# Side-chain swaps in a minibinder for an Arc family protein

A lone tryptophan sits among the methionines, leucines and charged residues of this helical binding site. It belongs to our target, an Arc family DNA-binding protein from Stenotrophomonas maltophilia, and the binder is a 74-residue miniprotein.

Target sequence: MNDRHQTKPYPLRMSDELRARLEEEAKGMGRSLNAEILARLEASLTPVVERDFQKDFLGDMIFGSFQDEEDQALGDLDRTSVEGMVAWLRLVDAYREKRKQLESMVDEAWAIYQQEKADKEAAKKRKSTKATKVK

Starting binder: SRRSREFRARARRMSAAERRREIIRLSVRGFELLHEIGEAYEEQGPAAAGTPKVIRELRDLNEAVGNIVFASLL

Predicted structure:
Amino acid sequence: MNDRHQTKPYPLRMSDELRARLEEEAKGMGRSLNAEILARLEASLTPVVERDFQKDFLGDMIFGSFQDEEDQALGDLDRTSVEGMVAWLRLVDAYREKRKQLESMVDEAWAIYQQEKADKEAAKKRKSTKATKVK
Amino acid sequence: SRRSREFRARARRMSAAERRREIIRLSVRGFELLHEIGEAYEEQGPAAAGTPKVIRELRDLNEAVGNIVFASLL
Repeated sequence: MNDRHQTKPYPLRMSDELRARLEEEAKGMGRSLNAEILARLEASLTPVVERDFQKDFLGDMIFGSFQDEEDQALGDLDRTSVEGMVAWLRLVDAYREKRKQLESMVDEAWAIYQQEKADKEAAKKRKSTKATKVK
Repeated sequence: SRRSREFRARARRMSAAERRREIIRLSVRGFELLHEIGEAYEEQGPAAAGTPKVIRELRDLNEAVGNIVFASLL
């Protein structure tokens, strides 16, 4: 076997703890230790997926403003009376429900945005294919 | 501000279904703006990304979403 043109192994020294952690992860993934290490190195050199940052950034912007409004509204209520405590609890539940609804809407918007991109790409392919098939 | 008050007044007249659709529409637009920022950054560098105009549009979008959500009992 001629190995002169194959990549030589690089001797990598690692602590017993790091090796054990990587071996456990590799076992969970059903692959060799070498494959686990390579996958993690390749992932670390790959830029973080831009679409994940888009979703997280928009969410942080929108929900940051919400948290400020929620904190202010709840802080204005008097909780030293039964009536005030009941009002506070109702408002907490209302904000929790609105937050869930907004999270669902942002998630739905993300799915719509991704589908619109896919549809535009598919439409480009159909127009290109149709143009080449016209007789 | 003036634009915020106008949006909130308009949002108070919206049904729950209209509010949901508008929040989704605004959020889709937000993802489009963030994509444009990323493309400008890749093509022209950091100075082209996040121009004052784009930042104002993102800020206005966030304000519009807040006005719609808080137009009801809040």

Binder helix 2 lies along the target's M105, A109 and W110, while helix 4 meets the target's M61, I62 and F66. Each step tries one binder swap on the baseline, meaning the best design so far. All structures and binding effects here come from computation, not experiment.

## 1. S4→T

S4→T versus the baseline: predicted equivalent. Neither serine nor threonine makes steady contact with the target from this spot in helix 1, so the extra methyl has little to act on. S4 stays.

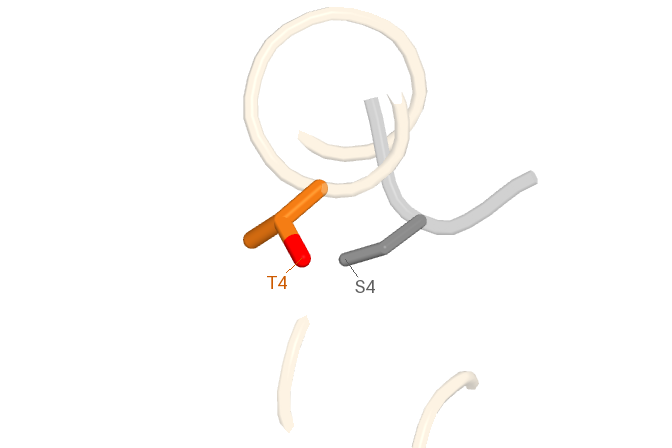
S4→T, old binder overlaid on the new pose, with the old side chain gray, the new one orange, and no target residue (blue elsewhere) close enough to draw. Dashes in these pictures mark polar contacts in a single prediction; the description keeps to bonds found in a majority of the models.

## 2. L58→A

Looking at L58→A, the predicted binding verdict is unfavorable. The binder's L58, in helix 4, rests against target M61, which alanine only grazes. Binder N62 also loses its hydrogen bond to target S65, and binder F70 leaves target F66 and Y95. The leucine probably helps seat the whole helix, and it stays.

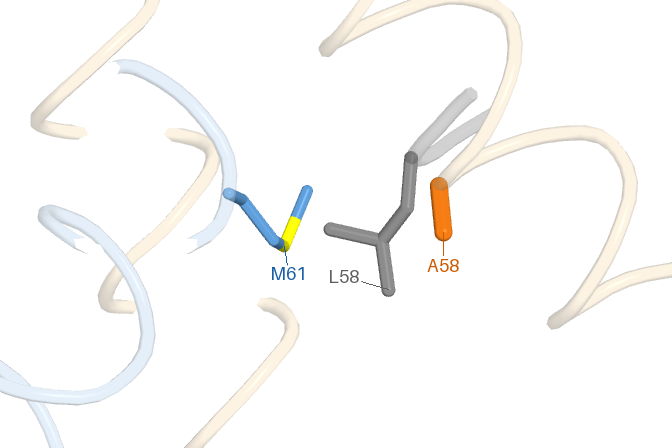
L58→A beside target M61.

## 3. F31→H

The F31→H variant, modelled in complex with the target, is seemingly a weaker binder. F31, in helix 2, nestles among target Q54, K55, L58, A109, W110 and Y113, and its backbone hydrogen-bonds to Q54.

Histidine bonds to Q54's backbone and reaches target F57, but gives up K55, A109 and W110. The pose shifts, and helix 4 loses contacts with target M61. A smaller, more polar ring likely fills this largely hydrophobic pocket poorly.

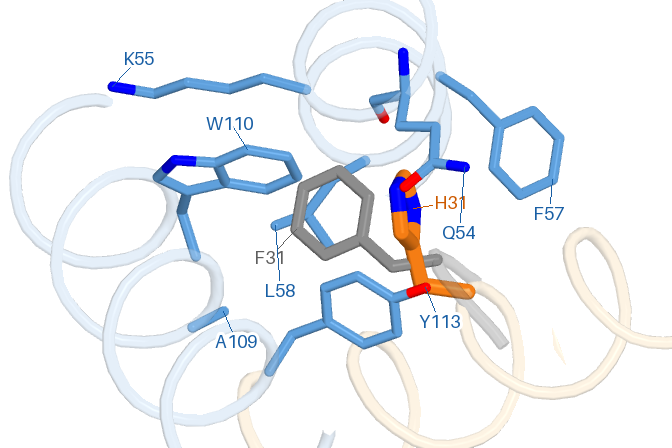
F31→H among target Q54, K55, F57, L58, A109, W110 and Y113.

## 4. N62→M

N62→M against the baseline comes out level in the prediction. The helix 4 asparagine touches target M61 and I62 and hydrogen-bonds to S65. Methionine keeps M61 and bonds to S65 through its own backbone, though the I62 contact goes, as does binder F70's contact with target F66. The amide appears replaceable, but with nothing gained, N62 stays.

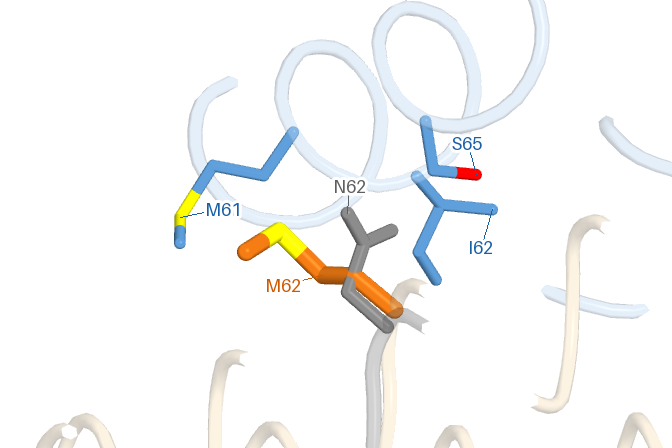
N62→M near target M61, I62 and S65.

## 5. N62→K

For N62→K, the computed verdict is strongly unfavorable. Lysine keeps only the contact with target M61. The pose shifts, and over on helix 2, F31 loses its hydrogen bond to target Q54 while L34 loses touch with the same residue. Since similarly long methionine is tolerated, the likely problem is a positive charge against a greasy surface.

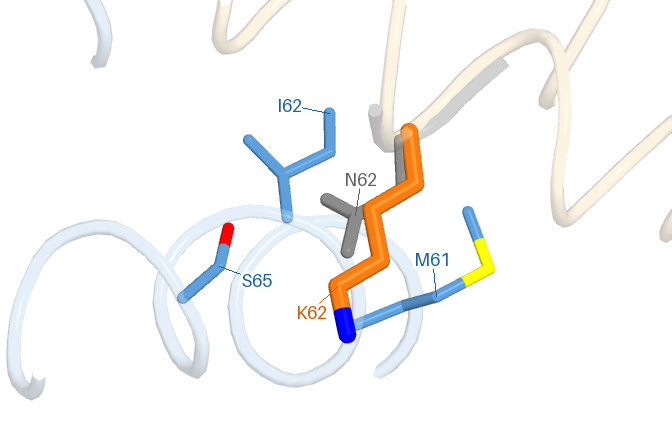
N62→K with target M61, I62 and S65.

## 6. R20→F

Modelled with the target, the R20→F variant looks like a far weaker binder. R20, in helix 2, lays its chain on target M105 and forms a salt bridge with E108. Phenylalanine cannot supply that charge pairing, which may be the cause. The variant cannot be placed reliably on the target, so there are no new contacts to interpret.

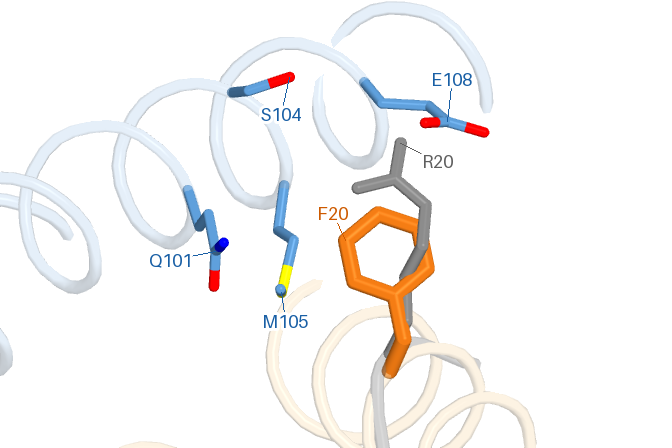
R20→F overlaid on the earlier design's pose, near target Q101, S104, M105 and E108.

## 7. F31→W

F31→W versus the baseline: predicted much worse. Tryptophan keeps all of phenylalanine's neighbors, reaches target V106 too, and hydrogen-bonds to the backbone of target Q54. Those contacts don't explain the drop. Perhaps the double ring is too bulky to sit comfortably, so F31 remains.

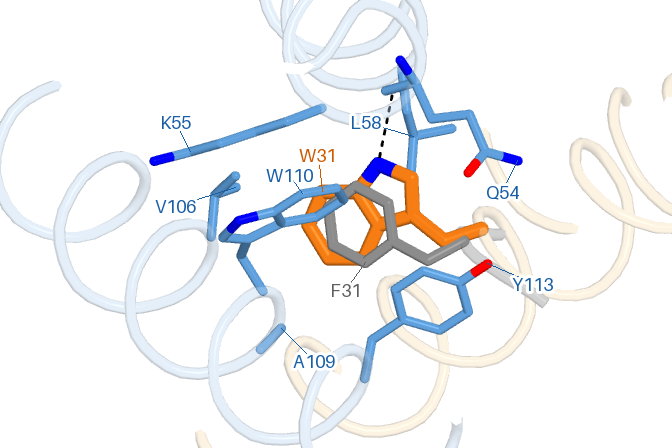
F31→W among target Q54, K55, L58, V106, A109, W110 and Y113.

## 8. E22→D

With E22→D, the predicted verdict is favorable. This helix 2 position has no steady target contact before or after, and the swap keeps the charge while shortening the side chain. The contacts offer no explanation, though an indirect effect within the binder is possible. D22 joins the baseline.

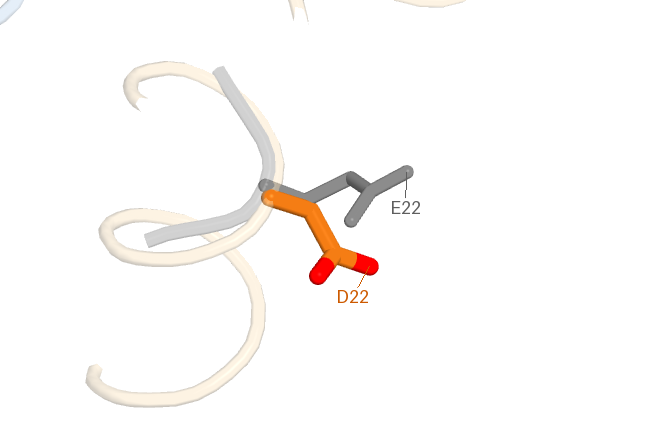
E22→D, with no target residue close enough to draw.

## 9. H35→L

The H35→L variant appears to bind more weakly in the model. Histidine and leucine both just brush target Q54 and Y113 from helix 2, so the contacts leave the loss unexplained. My guess is that a polar residue suits this edge better than a hydrophobic one with little to bury against. H35 stays.

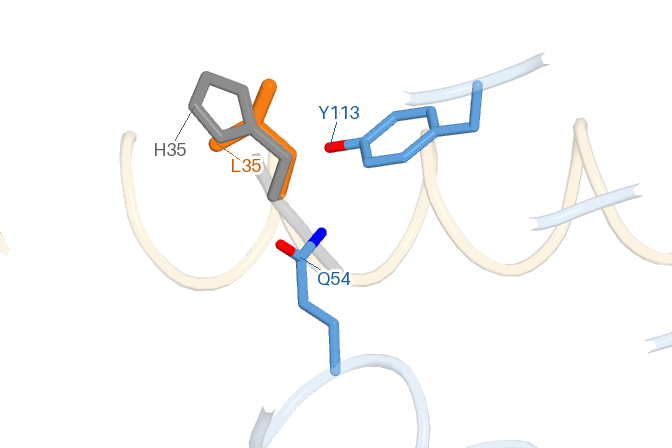
H35→L near target Q54 and Y113.

## 10. R20→T

Set against the baseline, R20→T is predicted to be far worse. As with phenylalanine, no dependable pose emerges. Threonine has neither arginine's reach along target M105 nor its charge for target E108. With a large aromatic and a small polar residue both faring badly, the long, positive side chain looks important.

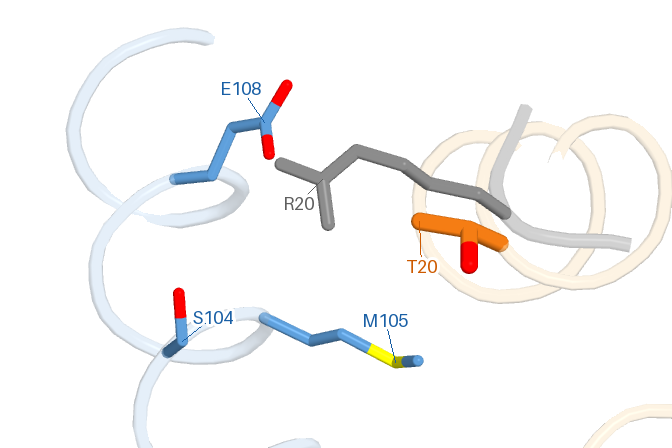
R20→T near target S104, M105 and E108.

## 11. S27→I

Looking at S27→I, the computed verdict on binding is favorable. The helix 2 serine barely reaches a hydrophobic patch made of target L58, I62, V106 and A109. Isoleucine settles against I62, V106 and A109, plausibly filling space that serine leaves empty. Binder R25 also gains a salt bridge with target E116. I27 is carried forward alongside D22.

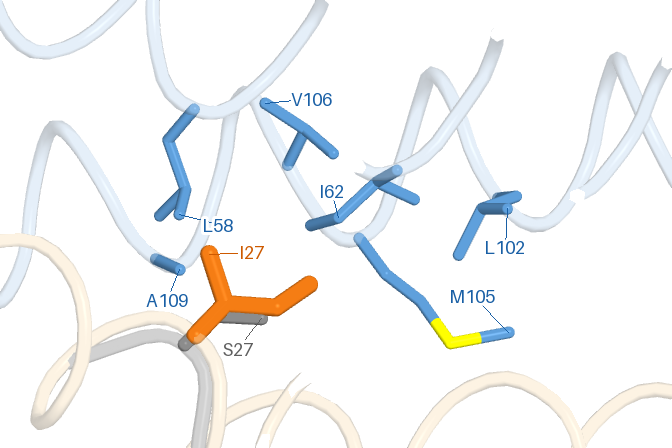
S27→I among target L58, I62, L102, M105, V106 and A109.

## 12. N62→P

The N62→P variant, modelled on the target, seems no different as a binder. Proline keeps the contact with target M61 but drops the hydrogen bond to S65. Binder I27, L58 and L61 pick up contacts with target M105, M61 and I62, respectively, while binder V69 leaves target F66.

That repacking may offset the loss. The S65 bond looks dispensable, which supports charge as lysine's problem. The baseline keeps N62.

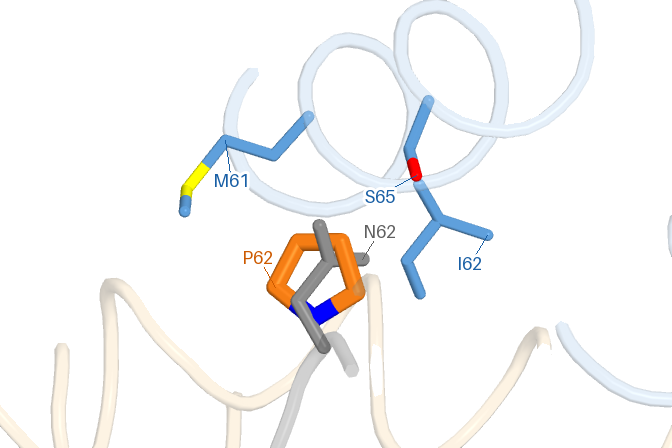
N62→P beside target M61, I62 and S65.

## 13. F70→Y

F70→Y versus the baseline: predicted worse. In helix 4, F70 lies against target F66, E69 and Y95. Tyrosine hydrogen-bonds to the backbone of target S65 and keeps E69, but loses both aromatic partners, and binder V69 comes off target L102. The new bond apparently doesn't repay the lost packing, so F70 stays.

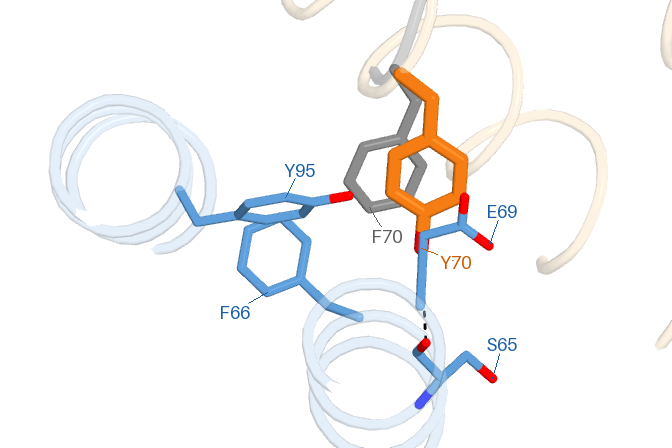
F70→Y with target S65, F66, E69 and Y95.

## 14. F31→Y

For F31→Y, the predicted verdict is neutral. Tyrosine preserves phenylalanine's contacts and adds a hydrogen bond to the backbone of target V106, which may just cover the cost of burying a hydroxyl. Taken with histidine and tryptophan, this suggests a pocket sized for a single six-membered ring. F31 is kept.

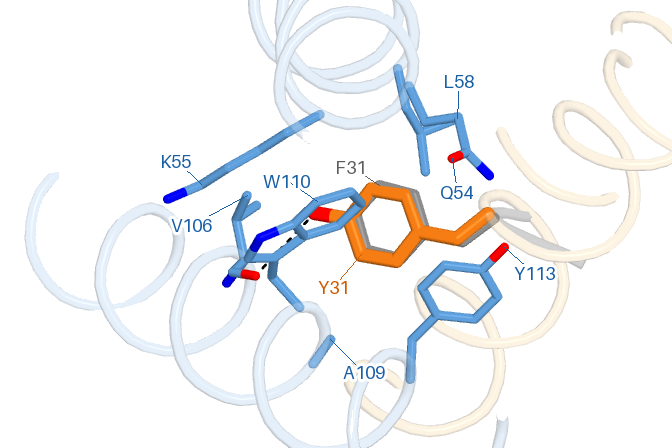
F31→Y among target Q54, K55, L58, V106, A109, W110 and Y113.

## 15. L34→N

In the modelled complex, the L34→N variant is seemingly a weaker binder. L34, a turn beyond F31 on helix 2, contacts target Q54, F57 and L58. Asparagine keeps Q54 and F57 but loses L58. A polar amide is probably a poor cover for these nonpolar side chains, and L34 stays.

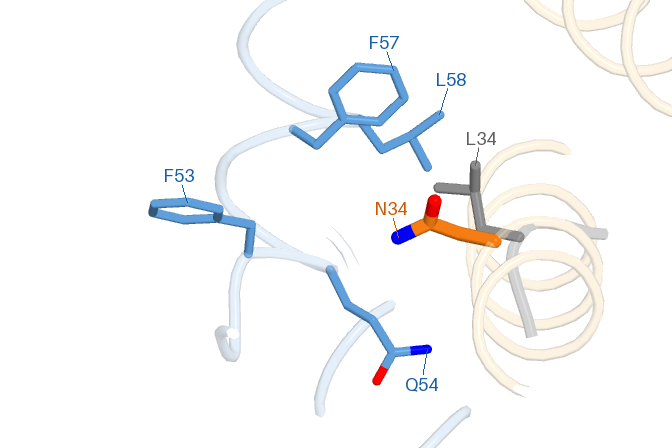
L34→N near target F53, Q54, F57 and L58.

## 16. S72→A

Compared with the baseline, S72→A is predicted to be better. Near the end of helix 4, serine hydrogen-bonds to target K98, whereas alanine tucks against target L102. Binder I27 gains target M105, and binder L61 and V65 gain target M61.

In exchange, binder R8 loses a salt bridge with target E69, and binder N62 lets go of target M61 and S65. Helix 4 seems to reseat, trading polar links for hydrophobic packing, perhaps helped by alanine's preference for helices. A72 enters the baseline.

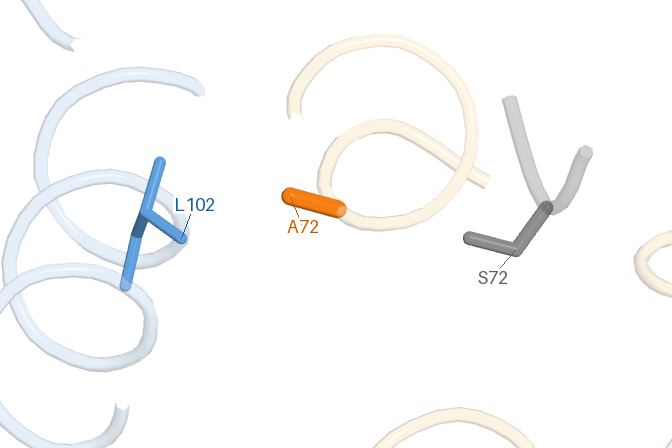
S72→A beside target L102, with the old binder overlaid on the new pose.

## 17. A72→P

Looking at A72→P, the computed verdict is heavily unfavorable. Proline leaves target L102 and only skims K98. Binder L61 and V65 lose target M61, and V65 also loses target I62, although binder N62 and F70 recover some earlier contacts. Lacking a backbone NH, proline may distort this end of the helix and undo the packing that comes with alanine. A72 stays.

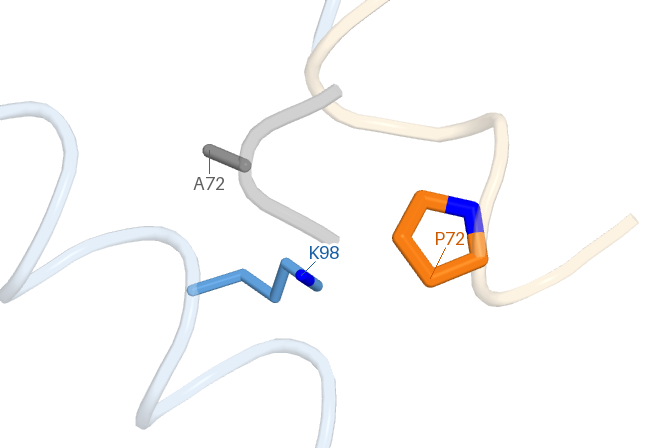
A72→P near target K98, with the old binder overlaid on the new pose.

## 18. R25→Y

The R25→Y variant is modelled as binding about as well as the baseline. Arginine in helix 2 forms a salt bridge with target E116, while tyrosine makes no steady contact, and binder V28 slips off target Y113. That bridge seems to contribute little, perhaps because it is exposed to water. R25 is retained.

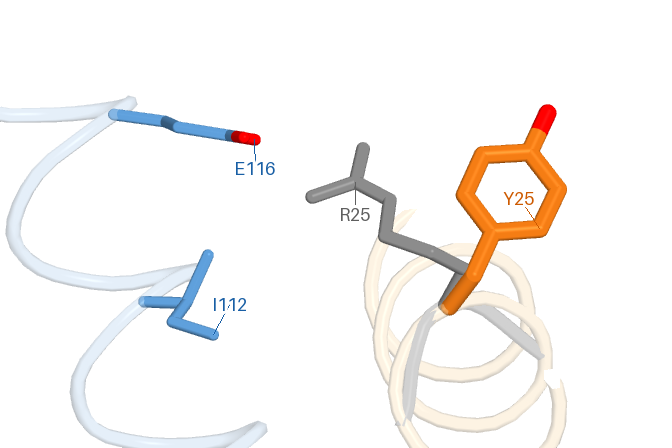
R25→Y near target I112 and E116.

## The resulting design

The best design combines E22→D, S27→I and S72→A. It is predicted to bind far better than the start, and its interface is modelled with confidence.

Final binder: SRRSREFRARARRMSAAERRRDIIRLIVRGFELLHEIGEAYEEQGPAAAGTPKVIRELRDLNEAVGNIVFAALL

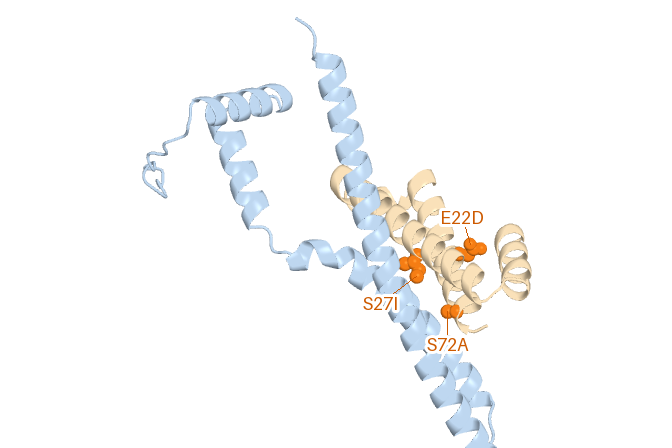
The whole final complex, with the target pale blue, the binder pale orange and side chains that differ from the start as orange spheres.

## What this target wants

On binder helix 2, the predictions favor a hydrophobic stripe with a charged anchor. That means arginine at 20 for target M105 and E108, isoleucine at 27 for the patch around target V106, phenylalanine or tyrosine at 31 beside target W110, and leucine at 34 against target F57 and L58. Binder I23, I24 and V28 complete the stripe, though they are untested. Aspartate at 22 is favored for unclear reasons.

On helix 4, they favor alanine at 72 against target L102. In the final model, binder L61, V65, I68, V69 and L73 cover the target surface around M61, I62 and F66. Binder L58 and F70 beat their replacements in earlier poses, but neither is a steady contact in this one.

The predictions argue against removing the binder's R20, and against histidine or tryptophan at 31, asparagine at 34, leucine at 35, lysine at 62 and proline at 72. Extra hydrogen bonds alone bring no predicted gain here, and well-fitted nonpolar side chains look like the better bet.